# Nanobody side chains against a bacterial CRM domain

One leucine on a helix of the target sits amid the starting nanobody's contacts, touched from both CDR1 and CDR2. The target is a bacterial CRM domain-containing protein, and the site spans helices, strands and neighboring loops. All structures and binding effects here are computed predictions, not experimental findings.

Target sequence: MTLNKAQLKTLKQLSHHLEPIILMGGKGLTEAVHKEIDLALDSHELIKIKLSSKEKAEKELLAETICKKHDATLIAQIGHVITIYRKSQKPSDSEGA

Starting nanobody: QVQLQESGGGLVQPGGSLRLSCSASGSSISDYIMGWYRQALGKQRELVANILNAGTSYYIDSVKGRFTISRDNAKNMVYLQMNSLKPEDTAVYFCNALDIRPSTSDDGNEYWGQGTQVTVSS

Folding the sequences together gives this model.
Amino acid sequence: MTLNKAQLKTLKQLSHHLEPIILMGGKGLTEAVHKEIDLALDSHELIKIKLSSKEKAEKELLAETICKKHDATLIAQIGHVITIYRKSQKPSDSEGA
Amino acid sequence: QVQLQESGGGLVQPGGSLRLSCSASGSSISDYIMGWYRQALGKQRELVANILNAGTSYYIDSVKGRFTISRDNAKNMVYLQMNSLKPEDTAVYFCNALDIRPSTSDDGNEYWGQGTQVTVSS
Repeated sequence: MTLNKAQLKTLKQLSHHLEPIILMGGKGLTEAVHKEIDLALDSHELIKIKLSSKEKAEKELLAETICKKHDATLIAQIGHVITIYRKSQKPSDSEGA
Repeated sequence: QVQLQESGGGLVQPGGSLRLSCSASGSSISDYIMGWYRQALGKQRELVANILNAGTSYYIDSVKGRFTISRDNAKNMVYLQMNSLKPEDTAVYFCNALDIRPSTSDDGNEYWGQGTQVTVSS
């Protein structure tokens, strides 16, 4: 269990007008895509990813794989697009000592 | 546990502007999704806008383009700039803080201010 109902509702509302910033291509979930996801989560915390698969089971596996790899929470999955959240791991401070 | 105090409400003519402020104490707002809600007389409280720490924000359609939410984590402040005010914007406006840290055992993750009245009347 990671987020409660109020947290999920709020993050879904925040995500409503977002466009996918990561579009998976035919090569799928490559190391380059993983690096893109990590950077996007650090910069934005809440992002949408357009998955490469059309099959429901494969989309669910991709979503689970992405969330586990990046320690992110699945907020929504609508069609080929997932919405994921990760609180920024590099806050604005540069490590004070 | 964050404590929230709103200010900046008042009486304004249609087409006017107001800037609401929310001062937070007890915790840094950097751990929270911050937001503004409003409740008009006889109506349910509704979301107006909210904002993530990273700056992503959402607005309901009726205020989009007229209202701007912002946050200043260094000052522990959240703002709502309200322009082109209409009589239908009349409501009590509440600051809201939602703790975004994962927890299944902590029901104390959402906090509210006392509210500030905004009245838009000719």

That leucine is target Leu14. Numbering runs sequentially along each chain and follows no antibody scheme. Every change is in the binder, and each variant is compared with the parent sequence, meaning the best design up to that point.

## Ala54Gly + Ser57Thr + Thr104Val

In CDR2, Ala54 rests against target His44 and Glu45, while Ser57 grazes target Leu14. Thr104 in CDR3 has no lasting partner. The predicted effect is negative, and the model cannot place the variant reliably. Glycine removes a contacting methyl group and loosens the backbone, which may matter, but the changes cannot be separated.

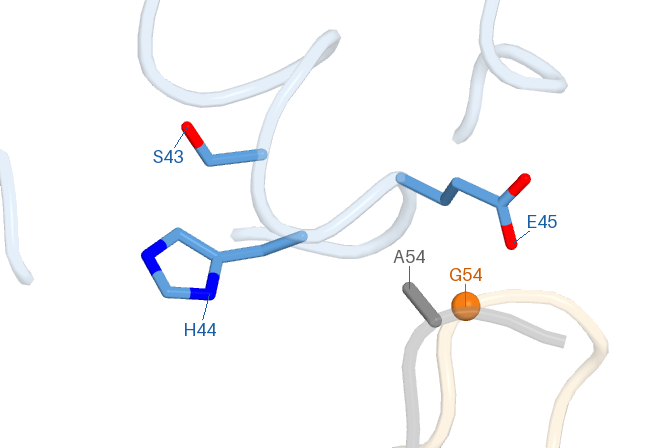
Ala54Gly, laid onto the parent's pose near target Ser43, His44 and Glu45, with the old side chain gray, the new one orange and target residues blue. These views use one predicted model apiece and draw its polar contacts as dashes; the text follows the consensus of the predictions, so the two can differ.

## Asp107Glu

Asp107 in CDR3 makes no stable contact with the target. The variant ranks about level with the parent sequence, which stays. Glutamate finds no partner either, so a longer side chain with the same charge probably has little to act on.

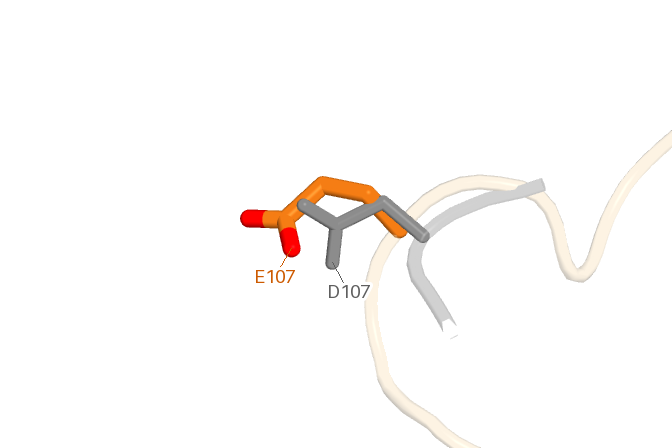
Asp107Glu, with no target residue close enough to draw.

## Ser30Gly + Ile33Leu + Asp99Gly

In CDR1, Ser30 brushes target Lys87, and Ile33 lies across target Thr10, Leu11 and Leu14. Asp99 in CDR3 hydrogen-bonds through its backbone to target Gln7. This combination comes out behind in the prediction, with no dependable binding geometry. Altered branching at position 33 could spoil the fit, or the glycines could make the loops too mobile.

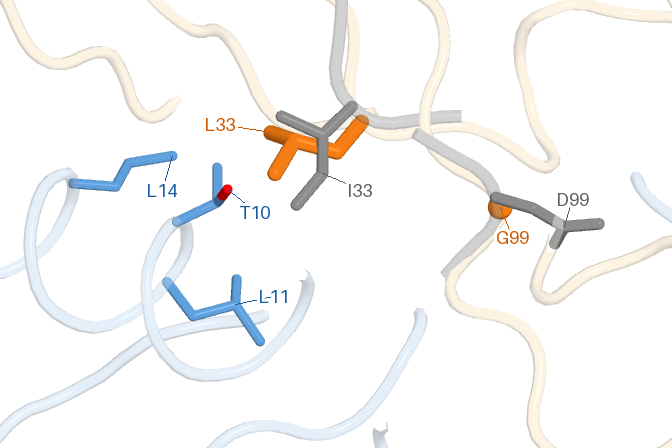
Ile33Leu and Asp99Gly, shown with target Thr10, Leu11 and Leu14.

## Ile33Ser + Leu52Gln + Ile100Tyr

All three original side chains are aliphatic. Ile33 covers target Thr10, Leu11 and Leu14; Leu52 in CDR2 meets target Leu14 and Leu46; Ile100 in CDR3 touches target Gln7, Leu11 and Tyr85. The variant ranks lower, and its placement is uncertain. Putting polar groups against a leucine-rich surface is a plausible cause, though the bulk of tyrosine may contribute.

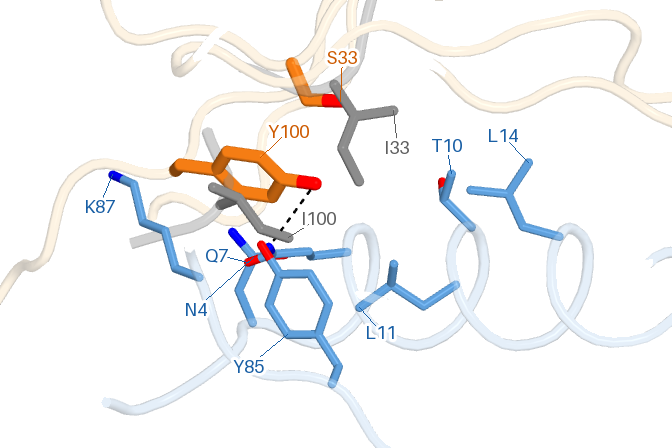
Ile100Tyr and Ile33Ser near target Gln7, Thr10, Leu11, Leu14 and Tyr85.

## Ile100Met + Asp106Glu + Asn109Ser

Within CDR3, Ile100 sits against target Gln7, Leu11 and Tyr85, Asp106 has no regular partner, and Asn109 skims target Asn4 and Gln7. The predicted effect is positive, and this becomes the parent sequence.

Met100 keeps the same neighbors, Glu106 reaches target Asn4 and Lys5, and Ser109 lightly touches target Asn4 and Ala6. The pose shifts: binder residues 52 to 54 gain contacts with target Glu45, while Ile33 leaves target Leu11 and Leu14, and Leu52 also leaves Leu14. Methionine's flexibility or glutamate's reach could help, but this variant cannot tell them apart.

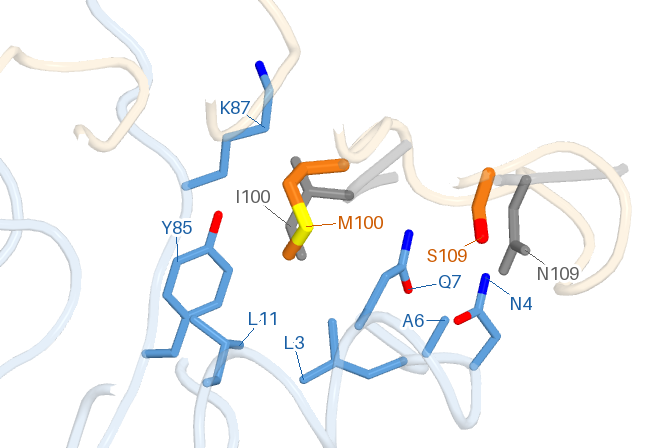
Ile100Met and Asn109Ser with target Asn4, Ala6, Gln7, Leu11 and Tyr85.

## Met100Leu

Met100 nestles among target Gln7, Leu11 and Tyr85. Leucine is computed to be unfavorable here. It touches the same residues, but the binder moves, regaining contacts around target Leu11 and Leu14 and losing the hydrogen bond from Thr56 to target His44. A branched side chain may adapt to this spot less easily than methionine does.

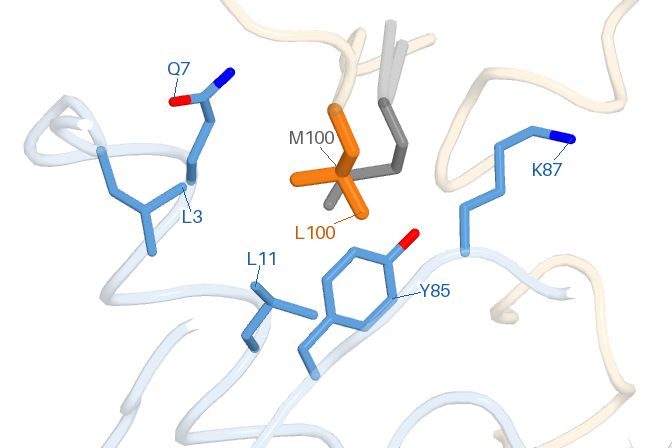
Met100Leu beside target Gln7, Leu11 and Tyr85.

## Asn53Arg

The backbone of Asn53 in CDR2 hydrogen-bonds to target Glu45. With arginine, the design ranks lower. Arg53 forms a salt bridge to Glu45 but also lies against the positively charged target Lys87. Binder Asp31 loses its packing on that lysine, and Ala54 loses its backbone bond to Glu45. Repulsion and disturbed neighbors probably outweigh the new ion pair.

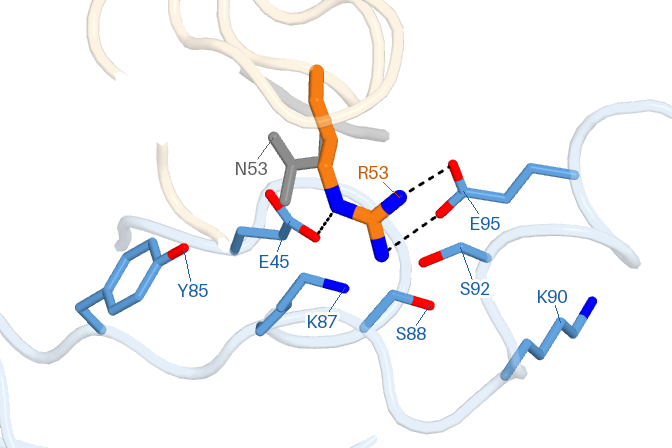
Asn53Arg near target Glu45, Tyr85 and Lys87.

## Tyr59Trp + Leu98Asn + Thr104Asp

Tyr59 in CDR2 grazes target His17. In CDR3, Leu98 covers target Ala6, Gln7 and Thr10, and Thr104 now has a backbone hydrogen bond to target Asn4. The variant falls behind in the prediction. Trp59 reaches the target's terminal Ala97, but Asn98 only brushes Thr10 and Asp104 has no stable contact. A weaker CDR3 grip is a likely explanation, though no single change can be blamed.

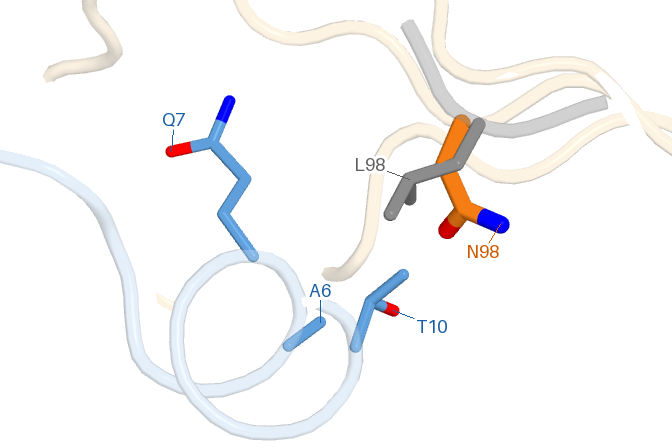
Leu98Asn facing target Ala6, Gln7 and Thr10.

## Ser30Leu + Leu52Val + Asp99Tyr

In the parent sequence, Ser30 has no persistent contact, Leu52 leans on target Glu45, and Asp99 makes its backbone bond to target Gln7. Together the changes have a negative predicted effect. Leu30 touches target Ser92, Val52 meets target Leu14, and Tyr99 keeps the backbone bond. The pose moves, separating Thr56 from its bond to target His44 and Tyr58 from target Leu18, losses that may outweigh the gains.

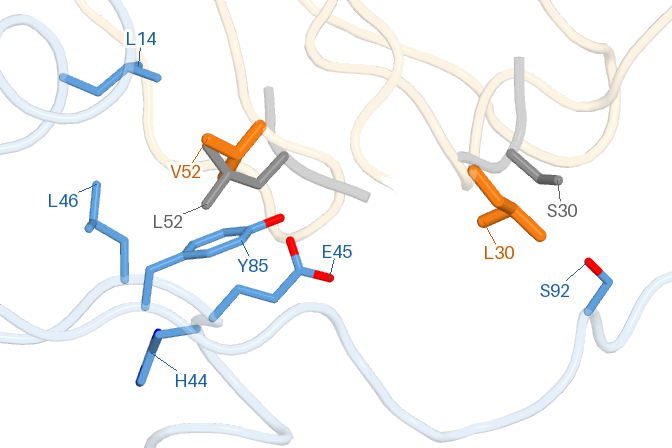
Leu52Val and Ser30Leu with target Leu14, Glu45, Leu46 and Ser92.

## Met100Ile

This change restores the starting residue where Met100 meets target Gln7, Leu11 and Tyr85, leaving Glu106 and Ser109 in place. It ranks lower. Isoleucine retains those neighbors and adds target Lys87, yet the binder shifts and again loses the bond between Thr56 and target His44. Methionine itself therefore matters in this background, plausibly because it is unbranched.

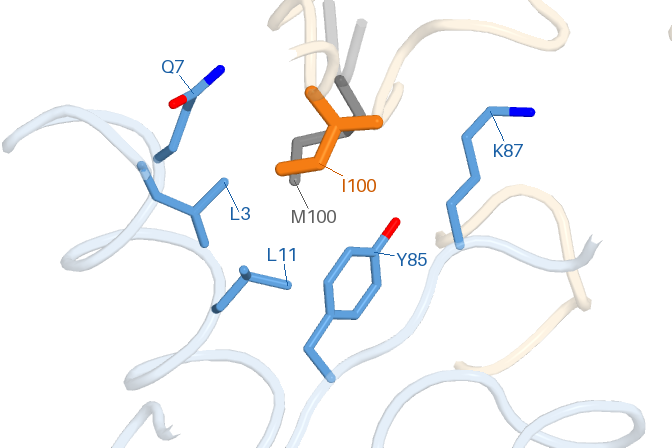
Met100Ile among target Gln7, Leu11, Tyr85 and Lys87.

## Leu98Asn

Leu98, which spans target Ala6, Gln7 and Thr10, is now changed alone. The result is computed to be unfavorable. Asn98 touches and hydrogen-bonds to Thr10 but gives up Ala6 and Gln7. The polar bond apparently does not repay the lost nonpolar coverage of the helix.

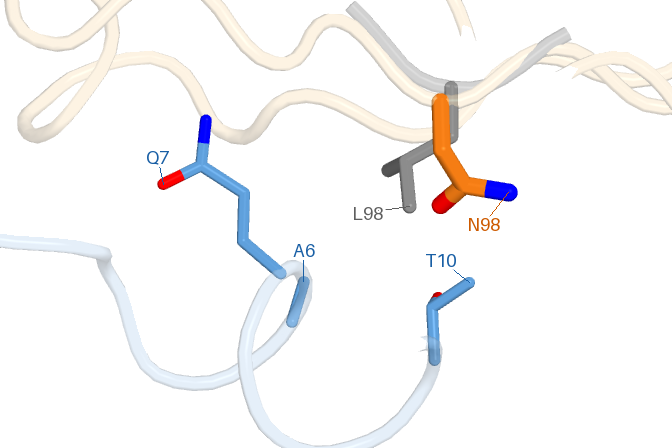
Leu98Asn alongside target Ala6, Gln7 and Thr10.

## Leu52Phe + Tyr58Arg + Pro102Asn

Leu52 contacts target Glu45. Tyr58 in CDR2 lies on target Leu14 and Leu18 and hydrogen-bonds to the backbone of target Leu46, while Pro102 in CDR3 skims target Met1. The predicted effect is roughly neutral, and the parent sequence is kept.

Phe52 extends to target Leu46 and Tyr85. Arg58 keeps Leu18 and the bond to Leu46 but drops Leu14, and Asn102 has no steady partner. Gains and losses may cancel.

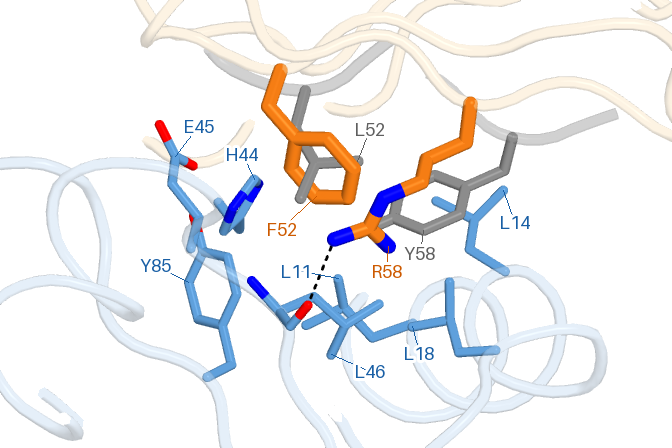
Leu52Phe and Tyr58Arg with target Leu14, Leu18, Glu45, Leu46 and Tyr85.

## Asp31Phe

Asp31 in CDR1 forms a salt bridge with target Lys87. Phenylalanine comes out about even in the prediction and is not carried forward. It makes only glancing contact with the lysine, while a shift in pose returns Ile33 and Leu52 to target Leu14. Either the salt bridge contributes little or the repacking compensates for it.

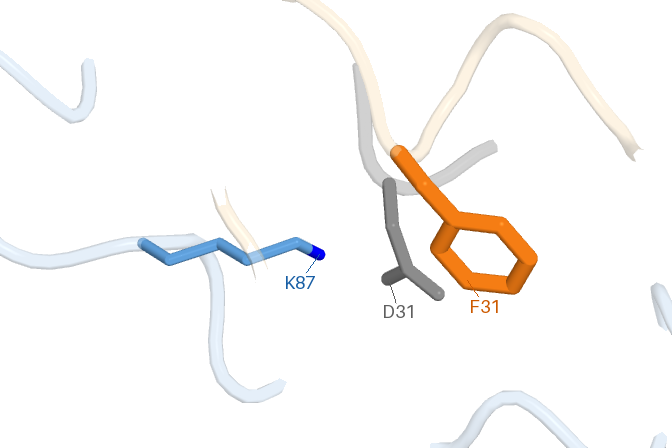
Asp31Phe next to target Lys87.

## Met100Ile + Ser105Asn + Glu106Asp

In CDR3, Met100 contacts target Gln7, Leu11 and Tyr85, Ser105 brushes target Asn4, and Glu106 rests on target Asn4 and Lys5. The variant ranks lower. In the shifted pose, Ile100 merely grazes target Leu3, Gln7 and Tyr85, and neither Asn105 nor Asp106 holds a contact. This fits the result for Met100Ile alone and leaves the roles of the other changes open.

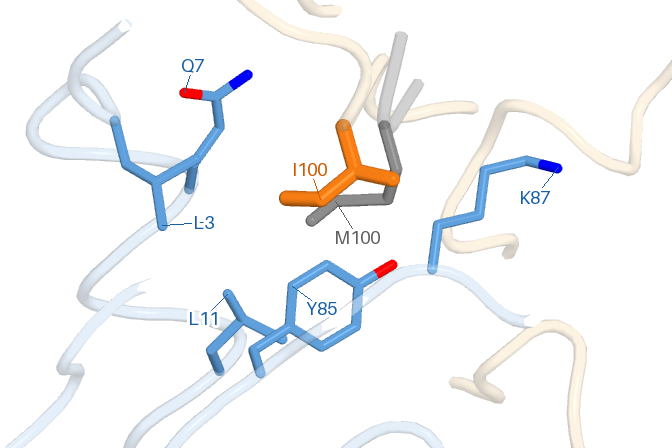
Met100Ile near target Leu3, Gln7, Leu11 and Tyr85.

## Thr56Ile

Thr56 in CDR2 sits against target His44, hydrogen-bonding to it and to the backbone of target Ser43. The predicted effect is strongly positive, and the variant becomes the parent sequence.

Isoleucine gives up those bonds and settles onto target Leu14, Leu18 and Leu46. As the pose shifts, Ile33 regains target Leu11 and Leu14, and Leu52 regains Leu14. Several lower-ranking variants recover these same contacts, so the likelier source of the gain is Ile56 itself. It keeps threonine's branching but replaces the hydroxyl with hydrocarbon, which suits a cluster of leucines.

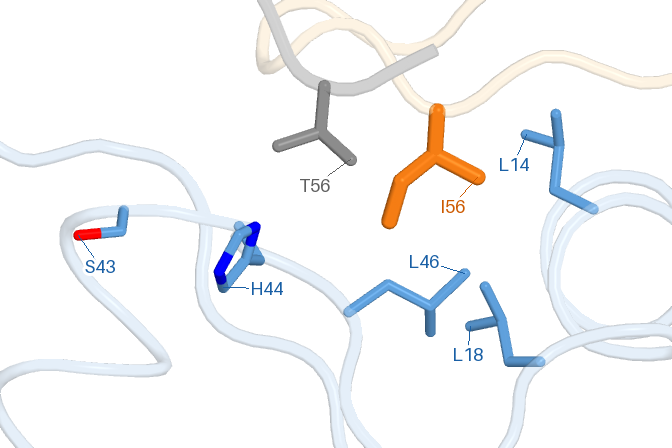
Thr56Ile with target Leu14, Leu18, Ser43, His44 and Leu46.

## Leu52Arg

Leu52 now lies against target Leu14 and Leu46. Arginine comes out far behind in the prediction, and the model finds no convincing way to seat the binder. A long, charged side chain is probably costly to bury among these leucines, even with target Glu45 nearby.

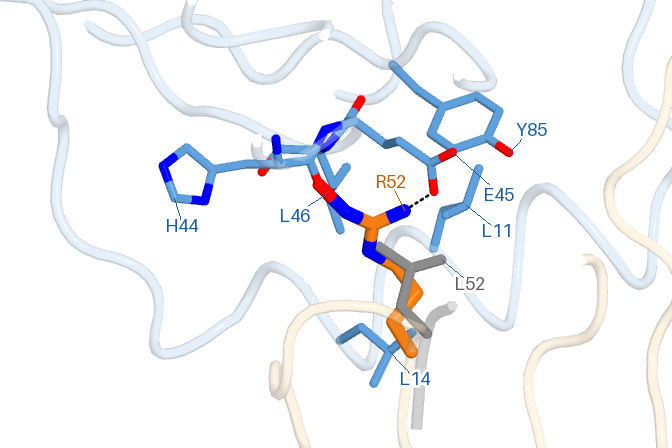
Leu52Arg near target Leu11, Leu14, Glu45 and Leu46.

## Leu98Gly

Leu98 still covers target Ala6, Gln7 and Thr10. Removing its side chain is computed to be highly unfavorable, leaving no trustworthy pose. Glycine likely opens a gap against the helix and makes the base of CDR3 more flexible.

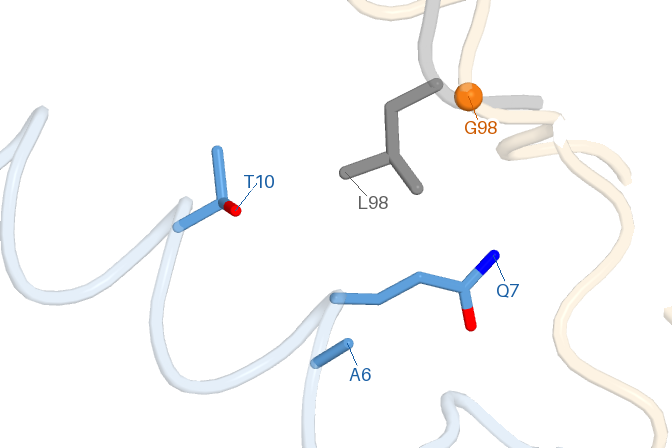
Leu98Gly opposite target Ala6, Gln7 and Thr10.

## Ile33Val + Leu98Phe + Asp99Glu

Ile33 touches target Thr10, Leu11 and Leu14, Leu98 touches target Ala6, Gln7 and Thr10, and Asp99 bonds through its backbone to Gln7. The variant ranks much lower. Val33 no longer reaches Leu11, and binder Ile56 loses target Leu14, while Phe98 and Glu99 keep their predecessors' partners. Looser packing on the leucines or crowding by phenylalanine may contribute, but the contacts do not fully explain so large a drop.

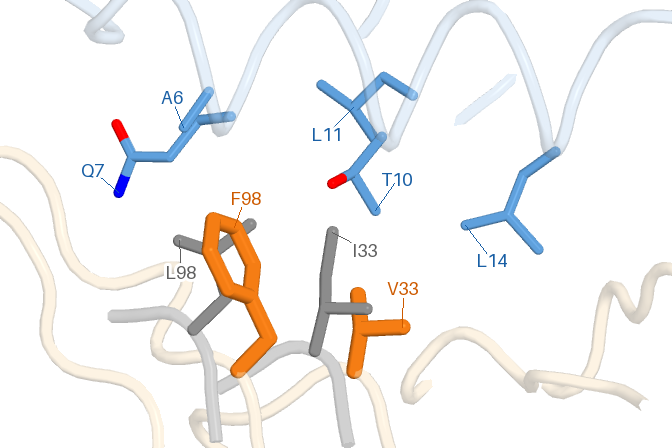
Leu98Phe and Ile33Val along target Ala6, Gln7, Thr10, Leu11 and Leu14.

## The resulting design and what the target prefers

The best design carries Thr56Ile + Ile100Met + Asp106Glu + Asn109Ser. It ranks far above the start, and its interface is predicted with confidence.

Final nanobody: QVQLQESGGGLVQPGGSLRLSCSASGSSISDYIMGWYRQALGKQRELVANILNAGISYYIDSVKGRFTISRDNAKNMVYLQMNSLKPEDTAVYFCNALDMRPSTSEDGSEYWGQGTQVTVSS

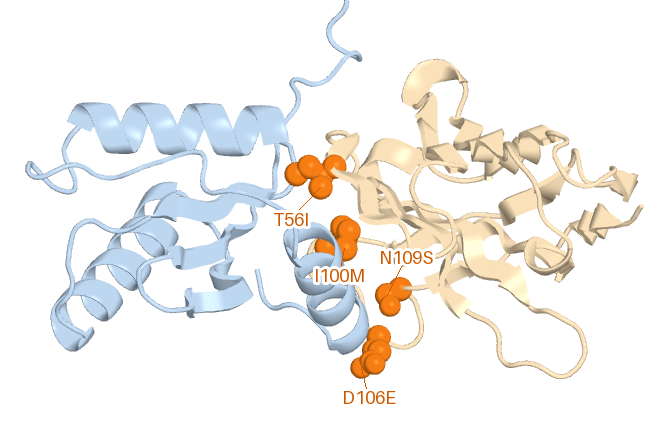
The whole final complex, with the target pale blue, the binder pale orange and the side chains that differ from the start as orange spheres.

Above all, the predictions favor nonpolar coverage of target Leu11, Leu14, Leu18 and Leu46. Binder Ile33, Leu52 and Ile56 supply it, with Tyr58 alongside on target Gln13, Leu14 and His17. Isoleucine at 56 has the strongest support. Position 52 appears to need a hydrophobic residue, with phenylalanine tolerated in one combination. The case for Ile33 is less direct, since it is only ever changed with other residues.

In CDR3, the predictions favor leucine at 98 against target Ala6, Gln7 and Thr10, and flexible methionine at 100 against target Gln7, Leu11 and Tyr85. Glu106 and Ser109 are carried along without separate evidence of benefit.

Polar contacts surround this core: binder Asn50 bonds to target Gln13, Asn53 and the Ala54 backbone to target Glu45, the Asp99 backbone to target Gln7, and Ser109 to target Asn4. Binder Asp31 pairs with target Lys87, though it is replaceable in the one background tested.

The predictions argue against arginine at 52 or 53, asparagine or glycine at 98, and leucine or isoleucine at 100. On this surface, they favor well-fitted hydrophobic side chains over an added hydrogen bond or salt bridge that costs packing.